Antibody Fv variants against a DjlA N-terminal domain-containing protein

The target is a co-chaperone DjlA N-terminal domain-containing protein from Flavobacteriaceae.

Target sequence: MEFNLAEKLAIVRVLESVIIADGIVHKNELNTLSDLMKRLDFDSNFLVQARAVATNQAILILNEMPDDKKKALASILDEMAMSDGFLHEKEVEVIIKTCTGMGILNR

Starting Fv, numbered sequentially along each chain: VH: QVQLVQSGAEVKKPGASVKVSCKAFGYIFTDAFMHWVRQAPGQGLEWVGWILPKSGETRYAQKFQGRVTMTRDTSISTAYMELSRLRSDDTAVYYCARSRERGHLYFDSWGQGTMVTVSS VL: DIQMTQSPSSVSASVGDRVTIACQASQYIRLKFNWYQQRPGKAPQLLIYKASTLYSGVPSRFSGSGSGTDFTLTINSLQPEDFATYYCQQRFLFLFTFGGGTKLEIK

Folding the sequences together gives this model.
Amino acid sequence: MEFNLAEKLAIVRVLESVIIADGIVHKNELNTLSDLMKRLDFDSNFLVQARAVATNQAILILNEMPDDKKKALASILDEMAMSDGFLHEKEVEVIIKTCTGMGILNR
Amino acid sequence: QVQLVQSGAEVKKPGASVKVSCKAFGYIFTDAFMHWVRQAPGQGLEWVGWILPKSGETRYAQKFQGRVTMTRDTSISTAYMELSRLRSDDTAVYYCARSRERGHLYFDSWGQGTMVTVSS
Amino acid sequence: DIQMTQSPSSVSASVGDRVTIACQASQYIRLKFNWYQQRPGKAPQLLIYKASTLYSGVPSRFSGSGSGTDFTLTINSLQPEDFATYYCQQRFLFLFTFGGGTKLEIK
């Protein structure tokens, strides 16, 4: 599965939003992000570029993806939520709102 | 150890509302999801939704959107499920169930169930 | 929404028999999958989580297998206490769906 540049930037923007959701960056989440970036063939500079993408713009890009890409991202977000073996409740809210906004979850 | 104690059986008329309570014992109430699951007589299990007691955040199955409200009172470790505009096919046993906010998500503790009967 | 299709809906078996119950998810859910047992008149109880891991106190005659979309519960050498209804459950993206159930009856 290959993501284009706009999709990669939107994905990184959303993953960063999950990591910072409670105002605390957890070491296991950074390791998870790094591993996911390697799996998706992301450049380390994508974090800087992704911060220029507005959250609502990222959601629009993600909403336009085909369903197989949306489901792959949803799986990544689900894995990230408990990456250190614990649930961080603010991340659950961000993940659900993101998946609802990109059309993978119904309200 | 962990124990979930539910309120008693209810008999309601169509169009009414019902509020079922679930009091938690033996764990930190704000460290786990509280779920509600129903089972109509002779039928399977149907997930209604969850509440995160710390934040009050809720998520409902699409079927129940607009008719269910889940709340909690953390001072007495009690979760509530209110179902409105009742119909006869809402007749069921309603369970509360816990899933921890750590490890793999599963329902490891269940209440005894609350029978809700909706009849004319 | 993810649908869980459970088969068969009922099965008759004798003590000592081997029984296999199947459950299929409408999309890939990896290992976000659990099995429950419900005895008549009782609340359900967790049997297997993460598709194949036995919950504490569950006898070794129970086993689970599968990953992705197709999952199986196997009961070896049925005992009288095993006559119950069995439910599969998915938990992907913090949403939960049960299968329709399989009633295991004594013959």

All structures and changes in binding described here are predictions, not measurements.

The first mutant carries heavy-chain L52Y and underperforms the starting design, the initial reference, in silico. The leucine, in CDR-H2, rests against target E89. The tyrosine mutant cannot be placed reliably on the target, so its contacts are unknown, but a ring may fit this site poorly.

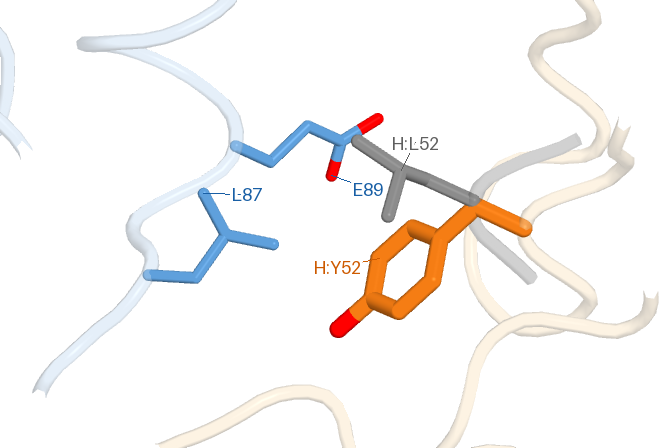
Heavy-chain L52Y near target L87 and E89, with the old side chain gray, the new one orange and target residues blue. Each close-up shows one of several predicted models, with close polar atoms joined by dashes; the text goes by what most predictions agree on, which may be fewer bonds.

With light-chain K32Y, the modelled interaction gets weaker. This CDR-L1 lysine forms a salt bridge with D78 on a target helix. Tyrosine removes the charge and adds bulk, and without a dependable model of the complex either could be responsible.

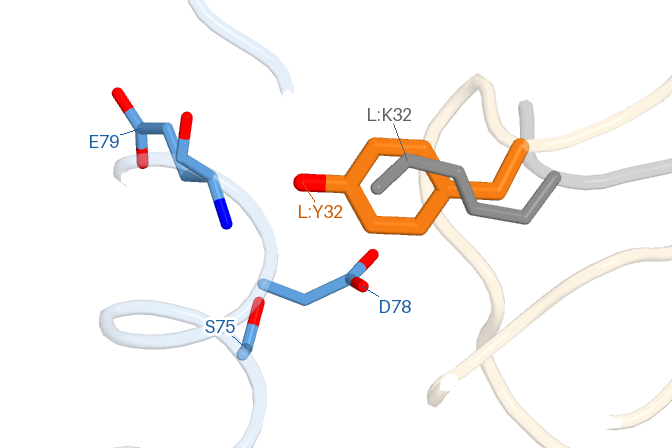
Light-chain K32Y beside target S75, D78 and E79.

Heavy-chain L52H has a negative predicted effect. The leucine lying against target E89 is again replaced by a ring, and again the binding mode is uncertain. The two results suggest that this position prefers an aliphatic side chain.

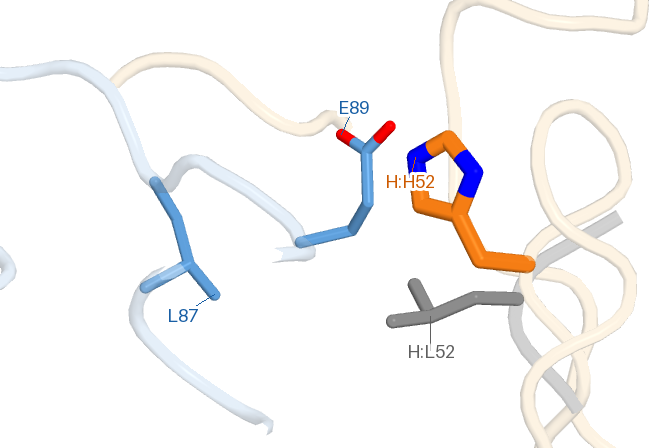
Heavy-chain L52H with target L87 and E89.

A mutant combining heavy-chain E57K and G103N with light-chain R91H and F94I underperforms in silico. In the reference, heavy-chain E57 lies near the like-charged target E93, and heavy-chain G103 shares a backbone hydrogen bond with target G85. Light-chain R91 forms a salt bridge with target D78, while light-chain F94 contacts target A81, L87 and V92. The mutant yields no reliable complex, and no single mutation can be blamed.

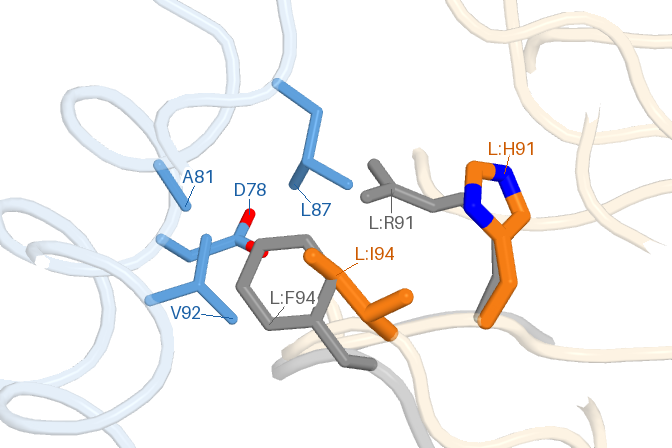
Light-chain F94I and R91H with target D78, A81, L87 and V92.

With heavy-chain E101M, the modelled interaction gets much stronger, and this mutant becomes the reference. At this CDR-H3 position, both residues make a backbone hydrogen bond with target L87 and lie against target L87 and E89. Methionine thus keeps the contacts while removing a negative charge beside target E89. Relief of that repulsion, perhaps with a better match to the nonpolar leucine, probably explains the gain.

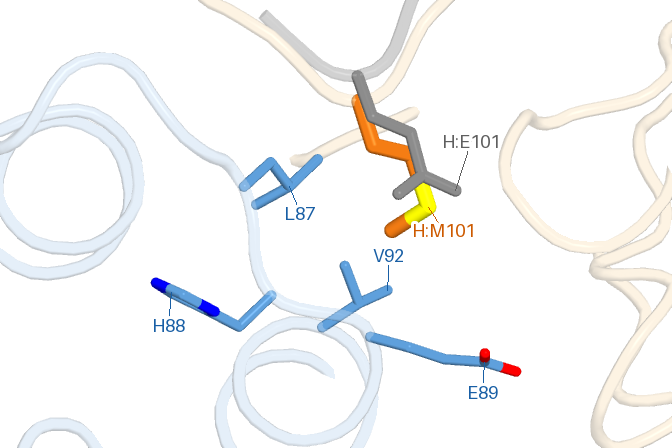
Heavy-chain E101M among target L87, H88, E89 and V92.

For heavy-chain L52F, G103N and L105F together with light-chain F94I, the predicted effect is strongly negative. In the reference, heavy-chain L52 contacts target E89 and V92, heavy-chain G103 bonds to the backbone of target G85, and heavy-chain L105 meets target L87. Light-chain F94 covers target L87, V92, I95 and I96. Disturbed hydrophobic packing is a plausible cause, although the mutant's placement is too uncertain to show it.

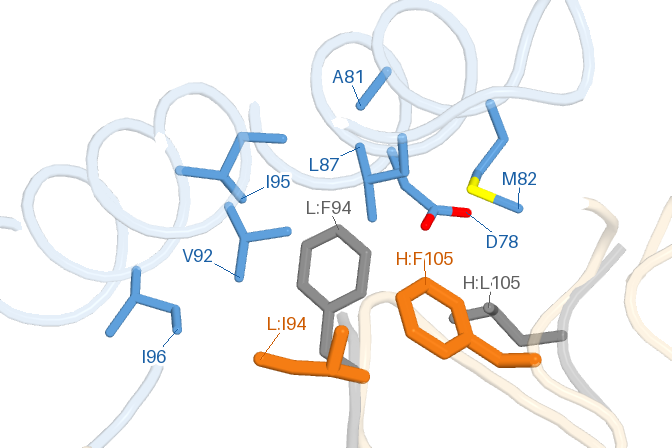
Light-chain F94I and heavy-chain L105F with target A81, M82, L87, V92, I95 and I96.

The mutant with heavy-chain K54Q and G103Y and light-chain R30H and F94A underperforms by a wide margin in silico. Heavy-chain K54 only grazes target E89, but the other mutations alter the glycine bonded to target G85, an arginine paired with target E79 and the ring covering the target's hydrophobic patch. Alanine could hardly fill the space of that ring, but no trustworthy structure emerges and the effects cannot be separated.

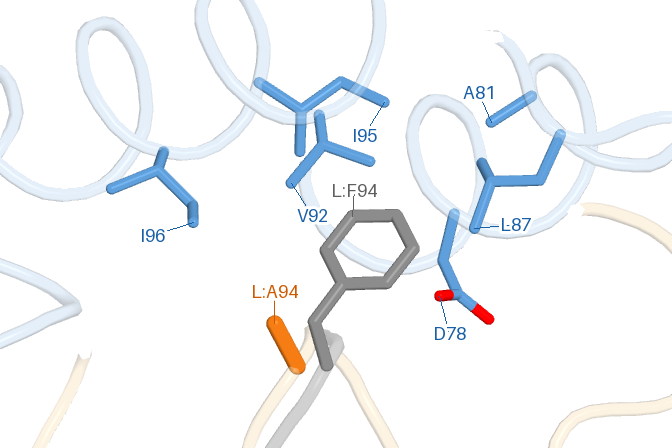
Light-chain F94A, laid onto the reference pose, with target A81, L87, V92, I95 and I96.

Heavy-chain K54R leaves the modelled interaction essentially unchanged and is not retained. Arginine turns a marginal contact with target E89 into a salt bridge, while heavy-chain L52 loses contact with target V92. The two changes may offset each other, or the bridge may be worth little.

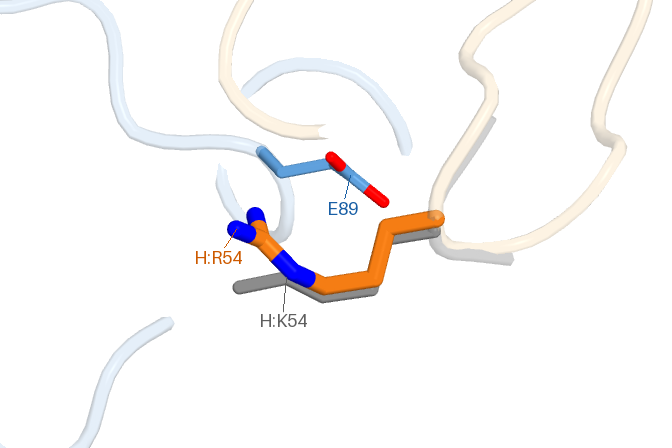
Heavy-chain K54R beside target E89.

Light-chain K32S outperforms the reference in silico and replaces it. The salt bridge to target D78 becomes a hydrogen bond. Heavy-chain H104 and light-chain R91 gain contact with target M82, and heavy-chain F33 shifts from target L87 to V92. A small residue may let the neighboring loops settle closer, which would implicate bulk, more than lost charge, in the earlier tyrosine result.

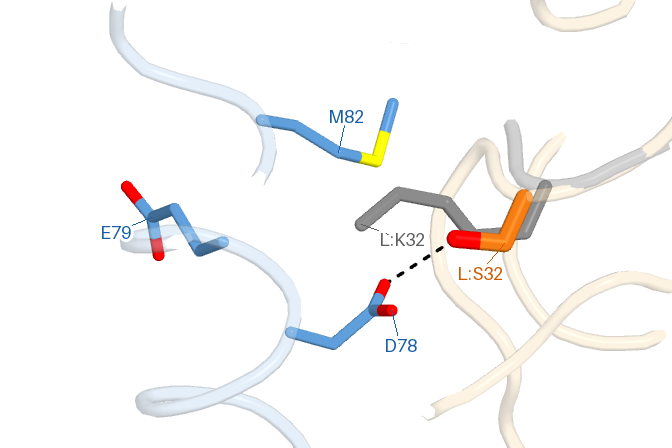
Light-chain K32S with target D78, E79 and M82.

When heavy-chain E57L and S99A are combined with light-chain S32Y and R91N, the modelled interaction gets weaker. The leucine lies against target E93, and heavy-chain position 99 has no persistent contact before or after. The tyrosine keeps a hydrogen bond to target D78 and reaches target M82, whereas the asparagine gives up the arginine's contacts with both. Heavy-chain H104 and light-chain L93 and F94 also lose some packing, consistent with crowding by tyrosine, though its role is not isolated.

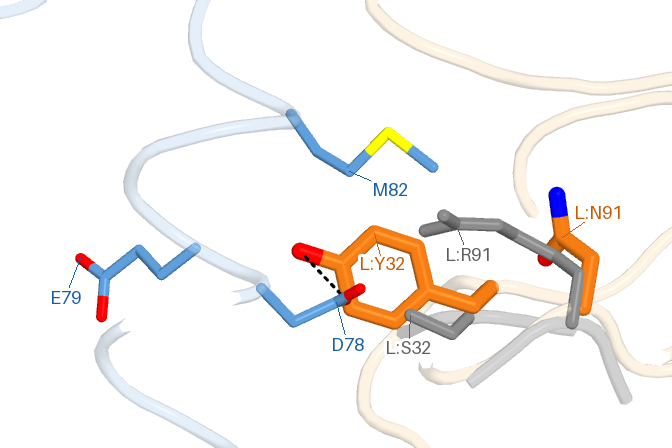
Light-chain S32Y and R91N near target D78, E79 and M82.

The predicted effect of light-chain Y28F is neutral, and the reference stands. Either ring only brushes target S75, so the hydroxyl of this CDR-L1 tyrosine appears dispensable.

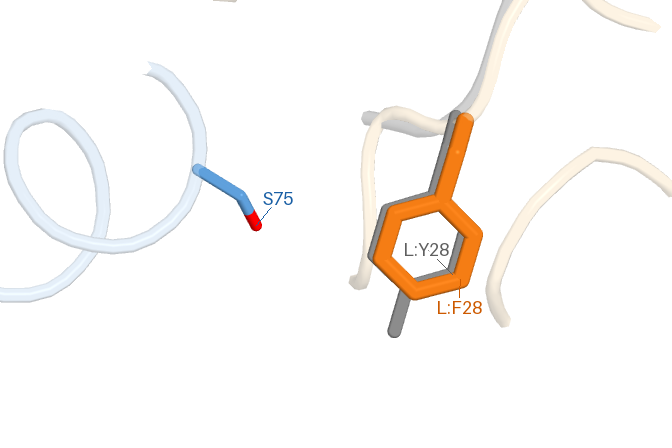
Light-chain Y28F beside target S75.

Light-chain S32G performs about as well as the reference in silico, and serine is kept. Glycine loses the hydrogen bond to target D78 and scarcely reaches target M82. Among other shifts, heavy-chain H104 gains a hydrogen bond to target D84 and light-chain R30 a salt bridge to target E79. Small size seems to matter more here than the serine's bond.

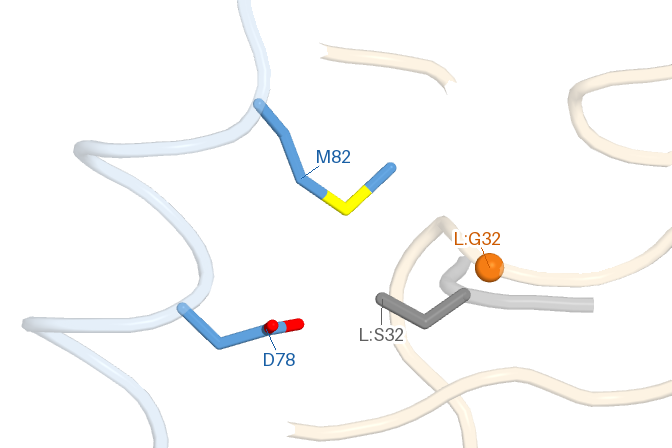
Light-chain S32G with target D78 and M82.

Heavy-chain P53N makes no appreciable difference to the modelled interaction and is not carried forward. This CDR-H2 proline is only just within reach of target E89, and asparagine makes no lasting contact, as befits a peripheral position.

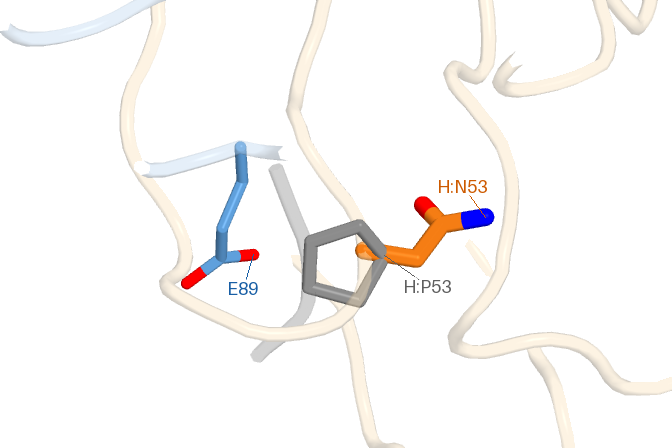
Heavy-chain P53N near target E89.

Heavy-chain L52M, R59Q and R102K with light-chain L93F together underperform in silico. The methionine trades target E89 for E93, the glutamine keeps a hydrogen bond to the backbone of target N106 but loses target I96, and the lysine remains marginal. The phenylalanine leaves target A74 and reaches target I95, I104 and L105. Meanwhile, heavy-chain M101 loses its backbone bond to target L87, and heavy-chain W50 parts from target V92. These losses may outweigh the added packing, whichever mutation causes them.

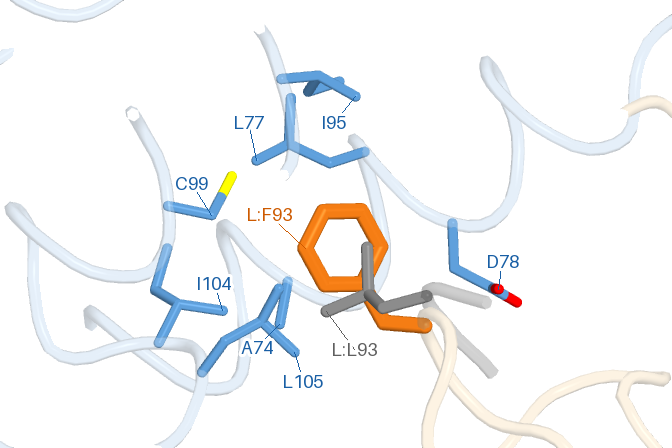
Light-chain L93F among target A74, L77, D78, I95, C99, I104 and L105.

For heavy-chain H104L, the predicted effect is negligible, so histidine stays. This CDR-H3 histidine rests on target M82, whereas leucine only skims target M82 and D84, suggesting that the contact contributes little.

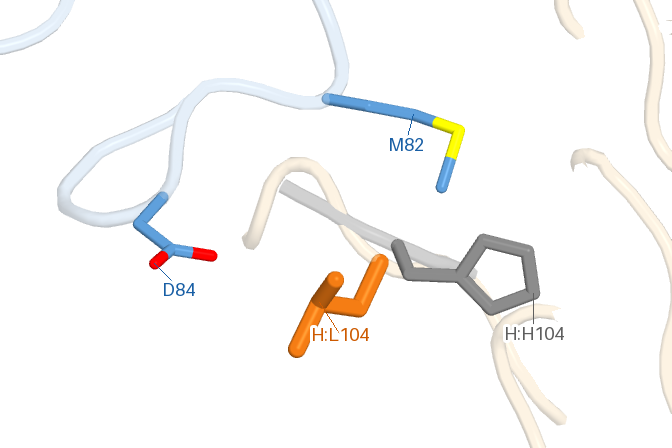
Heavy-chain H104L beside target M82 and D84.

Heavy-chain K54E is on a par with the reference in silico and is not adopted. Packing against target E89 gives way to a hydrogen bond involving the backbone, and like charges are brought close. Since arginine is also neutral in effect, charge at this position seems unimportant.

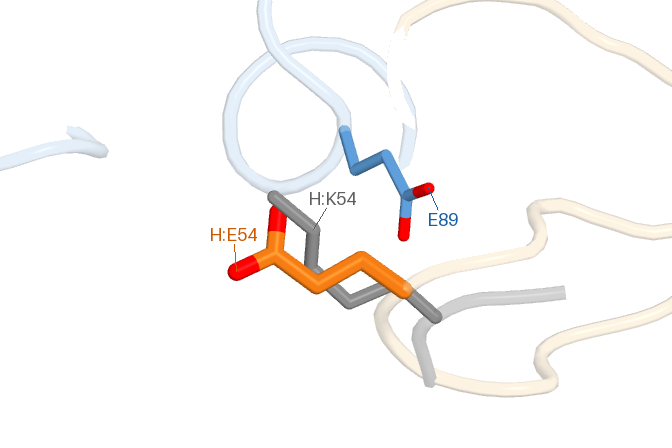
Heavy-chain K54E with target E89.

With heavy-chain L52I, the modelled interaction holds steady and the reference is unchanged. Isoleucine preserves the contacts with target E89 and V92, as expected of a similar branched aliphatic residue. Nearby, target E89 exchanges hydrogen bonds with heavy-chain S55 for a salt bridge with heavy-chain K54.

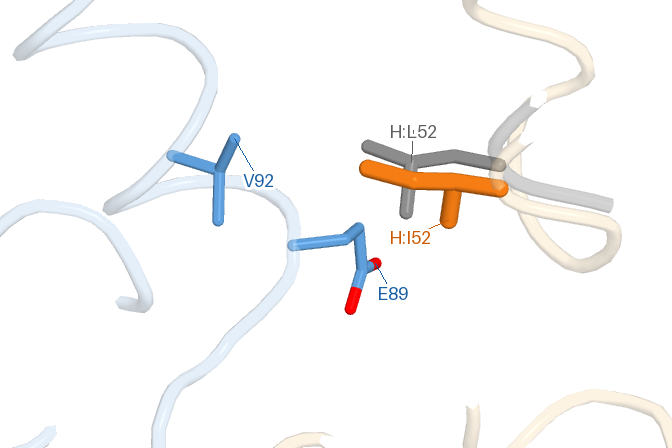
Heavy-chain L52I near target E89 and V92.

Combining heavy-chain L52I and E57L with light-chain R91D and L95G has a positive predicted effect, making this mutant the reference. The isoleucine keeps target E89 and V92, and the new leucine settles against target E93, replacing an acid that barely reached it. In CDR-L3, the aspartate retains contact with target M82 but lacks the salt bridge to target D78, and the glycine gives up a faint contact with target L105. Heavy-chain L105 gains packing against target M82, as does light-chain R30 against target D78. Better packing may underlie the gain, but the credit cannot be assigned: heavy-chain L52I alone is neutral, and the others are never tested singly.

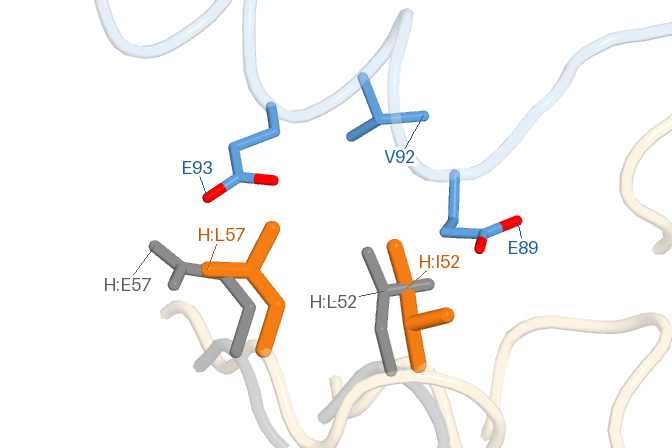
Heavy-chain L52I and E57L with target E89, V92 and E93.

This last mutant is the best overall and far outperforms the starting design in silico. It carries heavy-chain L52I, E57L and E101M and light-chain K32S, R91D and L95G, and its interface is predicted with confidence.

Final Fv: VH: QVQLVQSGAEVKKPGASVKVSCKAFGYIFTDAFMHWVRQAPGQGLEWVGWIIPKSGLTRYAQKFQGRVTMTRDTSISTAYMELSRLRSDDTAVYYCARSRMRGHLYFDSWGQGTMVTVSS VL: DIQMTQSPSSVSASVGDRVTIACQASQYIRLSFNWYQQRPGKAPQLLIYKASTLYSGVPSRFSGSGSGTDFTLTINSLQPEDFATYYCQQDFLFGFTFGGGTKLEIK

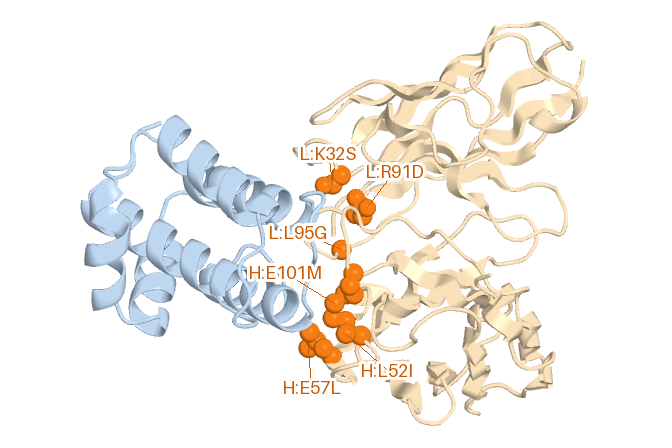
The final complex, with the target pale blue, the binder pale orange and side chains that differ from the start as orange spheres.

Overall, the predictions favor a binder that pairs with the backbone of a target loop and covers the adjacent helices with nonpolar side chains. Heavy-chain M101 and G103 hydrogen-bond to target L87 and G85. The aromatic heavy-chain F33 and W50 and light-chain F94 cover the patch around target L87, V92 and I96, while light-chain F92 and L93 lie along the helix bearing target A74 and D78. Heavy-chain L105 meets target M82, light-chain R30 pairs with target D78, and heavy-chain R59 bonds to the backbone of target N106.

The best-supported preferences are an uncharged residue such as methionine at heavy-chain 101, a small residue at light-chain 32, and leucine or isoleucine at heavy-chain 52. The models disfavor glutamate at the first of these positions, tyrosine at the second and rings at the third. Replacing heavy-chain G103 or light-chain F94 also looks unfavorable, although that evidence comes only from combined mutations. Despite the target's acidic surface, adding a salt bridge need not improve predicted binding, and some bridges can be given up in designs that gain packing elsewhere.